Interviewer: The binder covers a stretch of an FMN-binding protein from a Deltaproteobacteria bacterium, where a greasy patch lies among charged side chains.

The target is MRTLQAAALLVVAAPAFADQLFLRESEVPRALFGDHVTSVRKTLELSPPEIAELSKVLERKIEIRNYPYLEVHAEGAEKPVLGQIFLMDVIGQSLPITFAVGVKPDGTLQDIQVMVYREPHGDEIREKRFRAQFAGKKLQDPLVVGKDIDAISGATISSTSAAYAARKGLALADLLQRRMAGKR

The starting 70-residue minibinder is MEILMASKGQQPEPNFTVYNYIVRINGKVYLMREFLFEIDGERKQYLDFEPLTEKDLEYWKDVVREEQKQ

Structure prediction before any mutation:
């Protein structure tokens, strides 16, 4: 466990945050999947082959084994699974953007929303017009700004961050869903 | 500032670590996130604070408790 005394900072001031919190984690299931849902927080623990697969798909050296997600269920007696939501932090221009990426059981993207935006500009990626471009995307789609994703003018870096978040969420969901189906 | 709980940390990307804390500042409770990351070869540290309602406090206590087990 790391303490703030070891960080020796600074901590202090703190406050600028309140203006850019758009979704609390507790609000995310309803925001992405609609009002009549429940969710359970779980952790996807990847095996070494799955880490290698993820690294290849993301074109980055991924070493992390544990990925938290929310499993979303419809309300009702059977409570069918509506999908999974992966919560992730992606570097924007100079600070992290916190995204929620919802994926349906058929491996298509449900929605992507910004939970926390920490910079003065570029939060236009929250607009429905931008987010709608991701609905129905699959892991096999390019998910590249300038190809199948149009950037918001003046928000190219955050648009690129959102596309990466979408790709990562789809990749994690693919690994999770193949495991659930009894496949690797 | 009083630290009530702290996670072991998460590393969502290479050279990028996130610690989650539950803290009290002047009687109010927050989720404090500590981000340690790298941009253009420079290491960065950033702290943000999300005020917690009573409902979200209990939610985050459970989250941090589970993250301490990992």
């Amino acid at each position: 466990m790391r303490t703030l005394q070891a960080a020796a900072l600074l901590v202090v001031a703190a406050p600028a945050f309140a203006d850019q919190l758009f979704l609390r984690e507790s609000e995310v299931p309803r925001a992405l999947f609609g009002d009549h849902v429940t969710s359970v927080r779980k952790t996807l623990e990847l095996s070494p082959p799955e880490i290698a697969e993820l690294s290849k798909v993301l074109e980055r050296k991924i070493e992390i084994r544990n990925y938290p997600y929310l499993e979303v269920h419809a309300e009702g007696a059977e409570k069918p699974v509506l999908g999974q939501i992966f919560l992730m932090d992606v570097i924007g221009q100079s600070l992290p953007i916190t995204f929620a990426v919802g994926v349906k059981p058929d491996g298509t993207l449900q929605d992507i929303q910004v939970m926390v935006y920490r910079e003065p500009h570029g939060d236009e990626i929250r607009e429905k017009r931008f987010r709608a471009q991701f609905a129905g995307k699959k892991l096999q789609d390019p998910l590249v700004v300038g190809k199948d994703i149009d950037a918001i003018s003046g928000a190219t870096i955050s648009s690129t961050s959102a596309a990466y978040a979408a790709r990562k969420g789809l990749a994690l969901a693919d690994l999770l869903q193949r495991r659930m189906a009894g496949k690797r | 500032m009083e630290i009530l709980m702290a996670s072991k940390g998460q590393q969502p990307e290479p050279n990028f670590t996130v610690y989650n804390y539950i803290v009290r500042i002047n009687g109010k409770v927050y989720l404090m996130r500590e981000f340690l990351f790298e941009i253009d070869g420079e290491r960065k540290q950033y702290l943000d604070f999300e005020p917690l309602t009573e409902k979200d406090l209990e939610y985050w206590k459970d989250v941090v408790r589970e993250e301490q087990k990992q």

How do they meet?

Designer: Binder strands lie over the target's Ile91, Leu95 and Pro96, while binder carboxylates pair with target arginines and a lysine. Every structure and outcome here is predicted, and none is measured. Each mutant is compared with the reference, the best binder so far.

Interviewer: With methionine in place of the binder's Arg33 and serine in place of Glu34, is binding tighter or looser?

Designer: Far looser, by prediction, with no reliable pose. Glu34 had a salt bridge to target Arg2, while Arg33 sat near the like-charged target Arg118. Both strand positions lose their charge together, so neither can be singled out.

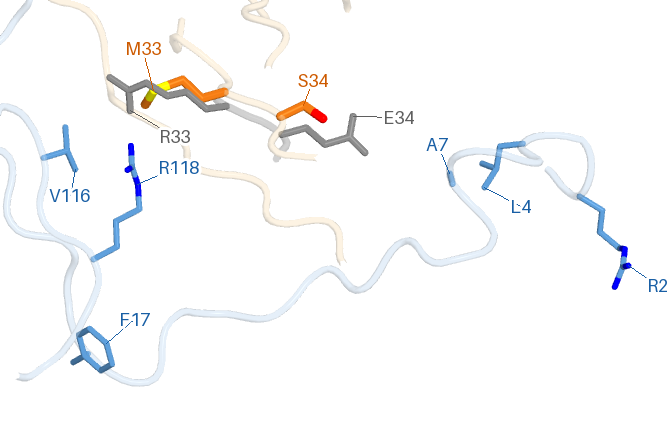
Methionine in place of Arg33 and serine in place of Glu34, near Arg2 and Arg118, with old side chains gray, new ones orange and target residues blue. Only one of the repeated predictions is pictured each time, with dashes for its possible hydrogen bonds; the text goes by what most predictions agree on, which may be fewer bonds.

Interviewer: Is the binder improved by isoleucine in place of Glu13 and aspartate in place of Tyr21?

Designer: It appears not; predicted binding worsens sharply and the pose becomes uncertain. Glu13 bridged the target's Arg60 and Lys168 and hydrogen-bonded to its Tyr164, which isoleucine cannot do. Tyr21 only grazed the target, though losing it might disturb the binder's fold.

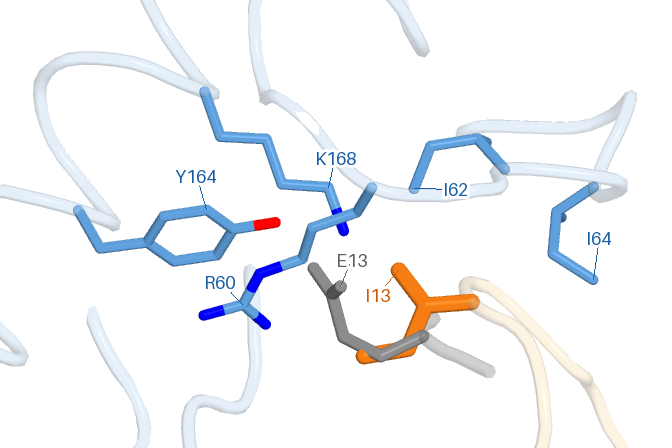
Isoleucine in place of Glu13, overlaid on the earlier pose beside target Arg60, Tyr164 and Lys168.

Interviewer: Is affinity lower or higher with serine in place of Asp48 and leucine in place of Glu67?

Designer: Higher, as modelled, so this becomes the reference. On its strand, Ser48 trades a salt bridge with target Arg118 for hydrogen bonds to both Arg118 and target Asp19, a neighbour that may suit a neutral hydroxyl better than an acid. On the helix, Leu67 gives up the bridge to target Arg41. The binder's Arg33 also gains one to target Asp89. Either edit could be responsible.

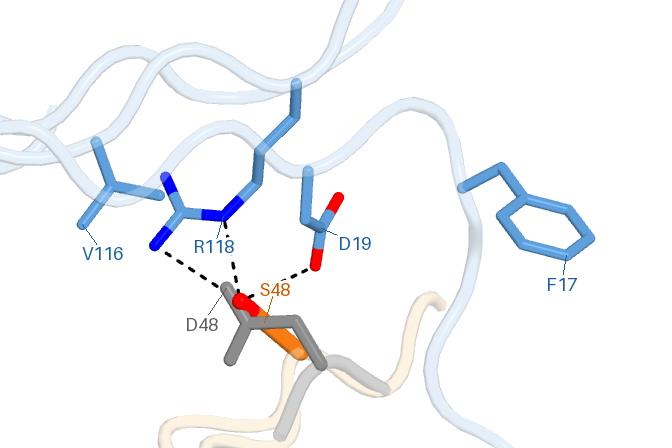
Serine in place of Asp48, with target Asp19 and Arg118.

Interviewer: Describe binding with valine in place of Thr17 and leucine in place of Ile39.

Designer: It is predicted to match the reference, which stays. Position 17 has no lasting target contact either way. Ile39 rested on the target's Ile91 and Ser94; leucine keeps only Ser94.

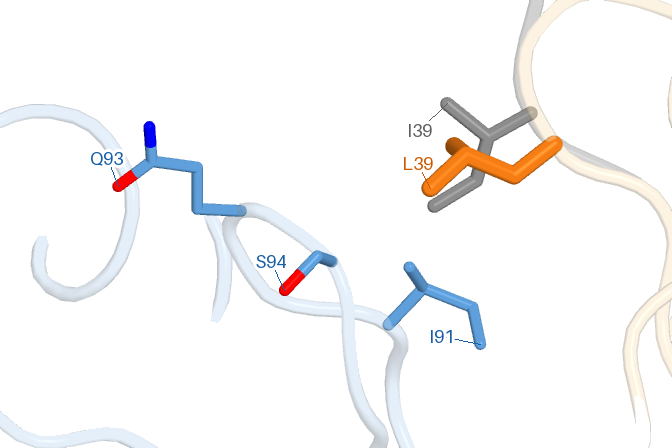
Leucine in place of Ile39, near target Ile91 and Ser94.

Interviewer: Does binding get worse or better with lysine in place of Arg33 and arginine in place of Pro51?

Designer: Most likely neither, say the predictions. Lysine keeps the bridge to target Asp89 and no longer sits close to Arg118. Position 51 hydrogen-bonds to target Arg24 through its backbone, which arginine does too.

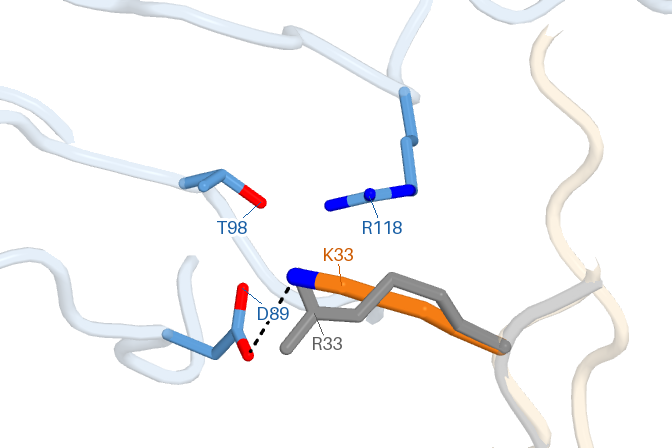
Lysine in place of Arg33, with target Asp89 and Arg118.

Interviewer: True or false: arginine in place of the binder's Ile25, with valine in place of Leu36, loosens binding.

Designer: False; computed binding is roughly equal. Arginine loses a glancing touch on target Ala13, and valine brushes target Arg2 as leucine did. Little seems to be at stake.

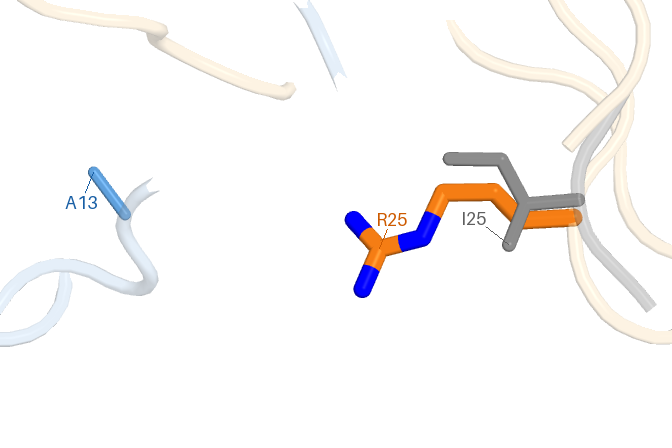
Arginine in place of Ile25, near target Ala13.

Interviewer: Is leucine in place of Ile39, on its own, tighter or looser?

Designer: Neither; predicted affinity matches the reference. Contact with target Ile91 goes and Ser94 stays, suggesting the side chain's exact branching matters little.

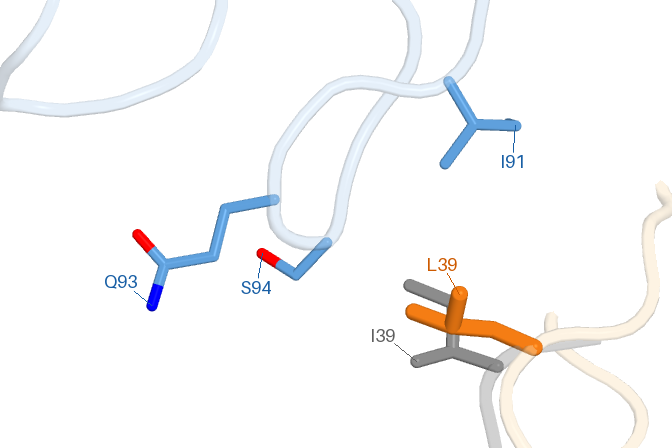
Leucine in place of Ile39, beside target Ile91, Gln93 and Ser94.

Interviewer: Does leucine in place of Phe16 improve the binder?

Designer: It appears so in the modelling, and the edit is carried forward. Leucine lies on the same target residues as the ring: Asp89, Ile91 and Pro96. The binder's Pro12 now reaches target Asp89, and its Pro14 reaches target Ile62. I infer that the smaller hydrophobe lets the neighbouring strand and loop settle closer.

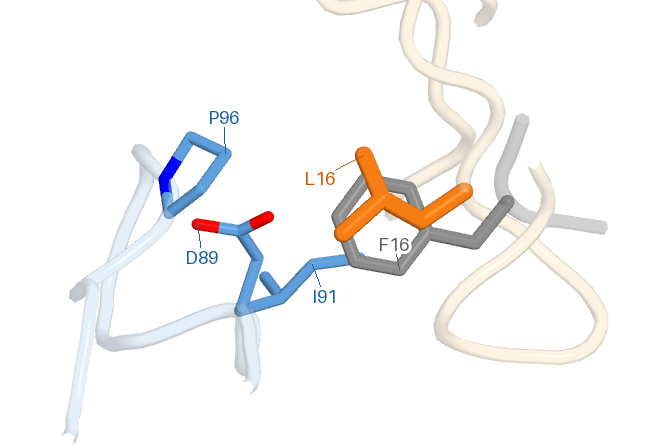
Leucine in place of Phe16, with target Asp89, Ile91 and Pro96.

Interviewer: Is binding lower or higher with alanine in place of Glu13 and glutamine in place of Arg33?

Designer: Much lower, by prediction, and no dependable pose emerges. These side chains cannot form the salt bridges to the target's Arg60, Lys168 and Asp89. Both positions have appeared in earlier collapses, but neither is edited alone.

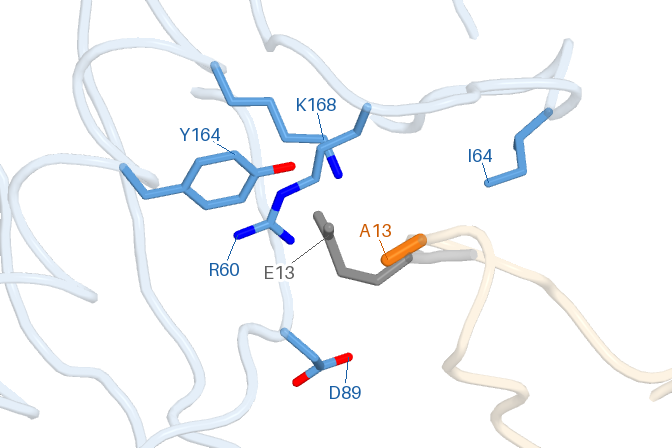
Alanine in place of Glu13, overlaid on the earlier pose near target Arg60, Tyr164 and Lys168.

Interviewer: How does the mutant with aspartate in place of Glu2 and glutamate in place of Phe37 bind?

Designer: Far more weakly than the reference, as computed, without a trustworthy pose. Glu2 had no steady partner, whereas Phe37 covered the target's Ile91, Ser94, Leu95 and Pro96. Putting a charge on that greasy patch is the likelier cause.

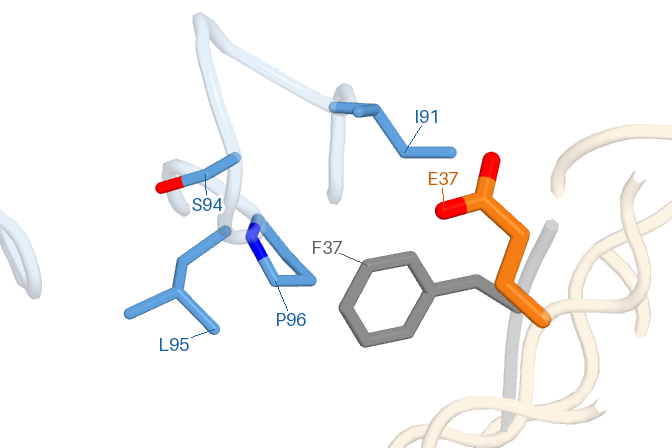
Glutamate in place of Phe37, overlaid on the earlier pose by target Ile91, Leu95 and Pro96.

Interviewer: With Leu16 present, is leucine in place of Ile39 worse or better?

Designer: Most likely neither, in the prediction. It again keeps target Ser94 and lets go of Ile91, so isoleucine stays.

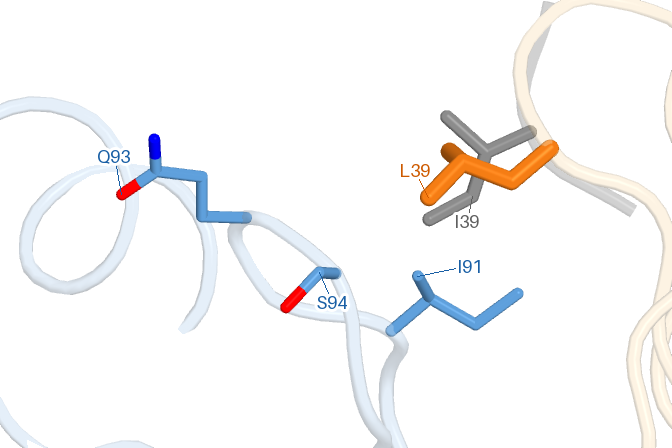
Leucine in place of Ile39, with target Ile91 and Ser94.

Interviewer: True or false: valine in place of Pro12, with asparagine in place of Gln68, weakens binding.

Designer: False; it is predicted to bind more tightly and becomes the reference. Val12 keeps the backbone hydrogen bond to target Lys168 but loses the packing on Asp89. Position 68, on the helix, has no stable target contact before or after. The contacts don't explain this gain.

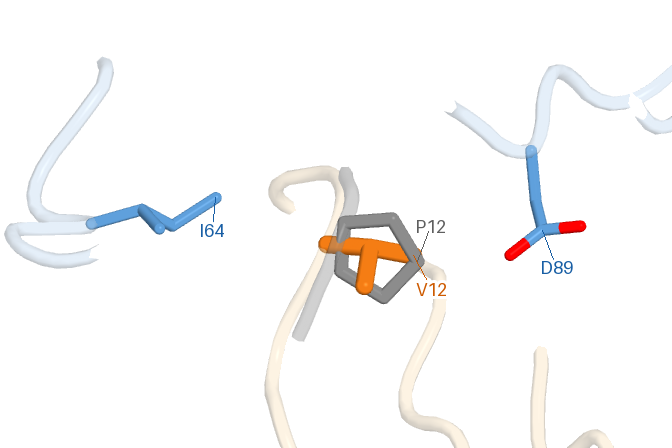
Valine in place of Pro12, near target Ile64 and Asp89.

Interviewer: Tighter or looser with phenylalanine in place of Leu47 and histidine in place of Asp56?

Designer: Much looser, as modelled. His56, on the helix, keeps the hydrogen bond to target Ser26 but merely leans on target Arg24, where aspartate made a salt bridge. Phe47 picks up target Ala7, while the binder's Pro14 and Leu16 lose target Ile62 and Pro96, respectively. The lost bridge, the added bulk or both may shift the binder.

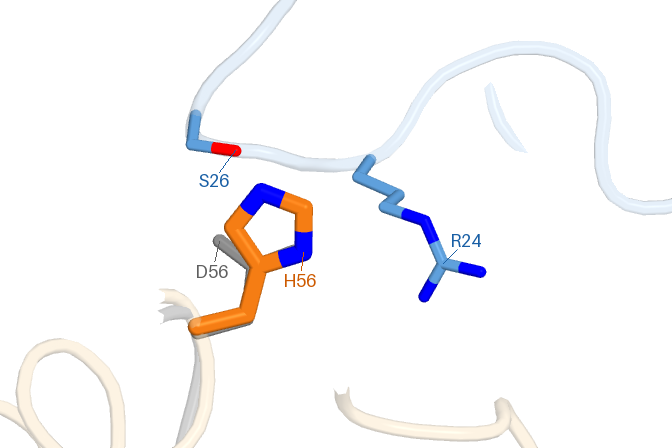
Histidine in place of Asp56, with target Arg24 and Ser26.

Interviewer: Is the binder improved by arginine in place of Tyr19 and phenylalanine in place of Leu36?

Designer: It appears not; predicted binding hardly changes. Tyrosine's hydrogen bond and packing with target Arg2 disappear, as do Leu36's light touch and Glu34's bridge there. The binder's Glu50 also stops packing on target Arg24. Holding Arg2, at the target's tip, seems to be worth little.

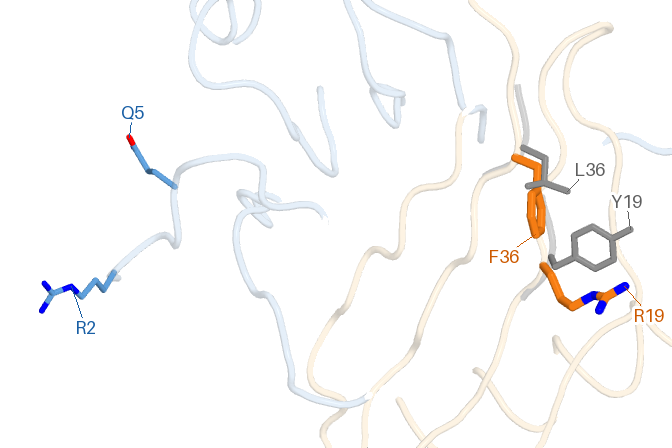
Arginine in place of Tyr19 and phenylalanine in place of Leu36, near target Arg2 and Gln5.

Interviewer: Is affinity lower or higher with threonine in place of Glu34 and glutamate in place of Pro51?

Designer: Neither; it is computed to be essentially the same. Glu51 keeps the backbone bond to target Arg24. Target Arg2 loses its bridge to position 34 and its packing with binder Tyr19. That suggests the earlier collapse with Met33 and Ser34 owed more to position 33.

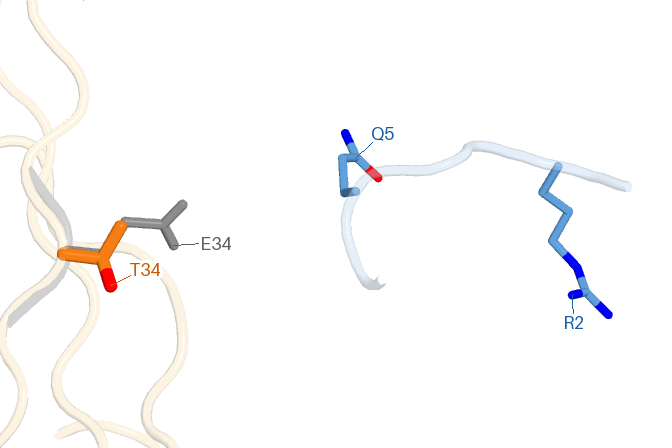
Threonine in place of Glu34, near target Arg2 and Gln5.

Interviewer: Describe binding with leucine in place of Ile39, now that Val12 and Asn68 are present.

Designer: It is expected to bind much as the reference does. Leucine once more touches target Ser94 without Ile91, and is not kept.

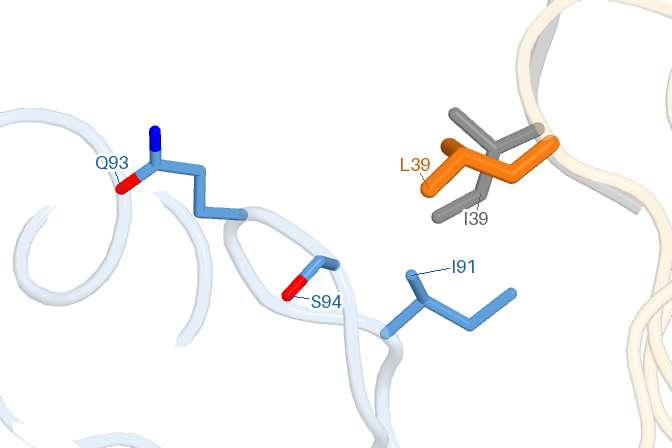
Leucine in place of Ile39, alongside target Ile91, Gln93 and Ser94.

Interviewer: Which design is best overall?

Designer: The one carrying Val12, Leu16, Ser48, Leu67 and Asn68, predicted to bind far better than the start, with a confidently modelled interface.

Its sequence is MEILMASKGQQVEPNLTVYNYIVRINGKVYLMREFLFEIDGERKQYLSFEPLTEKDLEYWKDVVRELNKQ

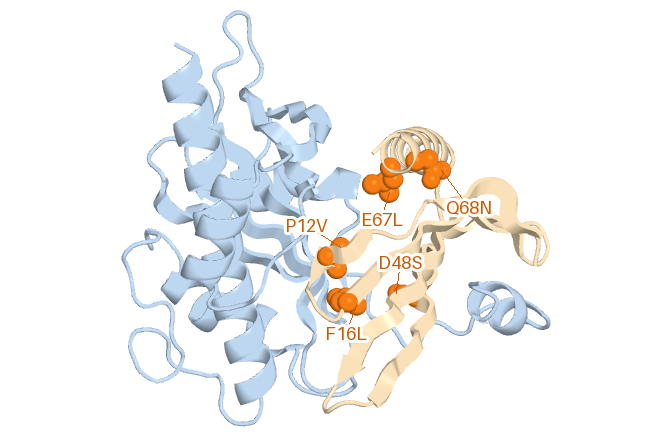
The final complex, with the target pale blue, the binder pale orange and side chains that differ from the start as orange spheres.

Interviewer: What does this target want from a binder?

Designer: The predictions favor hydrophobes over the target's Ile91, Leu95 and Pro96: leucine rather than phenylalanine at binder position 16, phenylalanine at 37, and isoleucine or leucine at 39. Around them, they favor Glu13 for target Arg60, Tyr164 and Lys168, arginine or lysine at 33 for target Asp89, and Asp56 for target Arg24. Ser48 suits the target's Asp19 and Arg118. Apart from 16 and 39, these preferences rest on paired edits.

Binder positions 12 and 51 hydrogen-bond through the backbone and tolerate the side chains tried, while contacts with target Arg2 look dispensable. The predictions argue against putting a charge on the greasy patch or neutralizing binder positions 13, 33 and 56.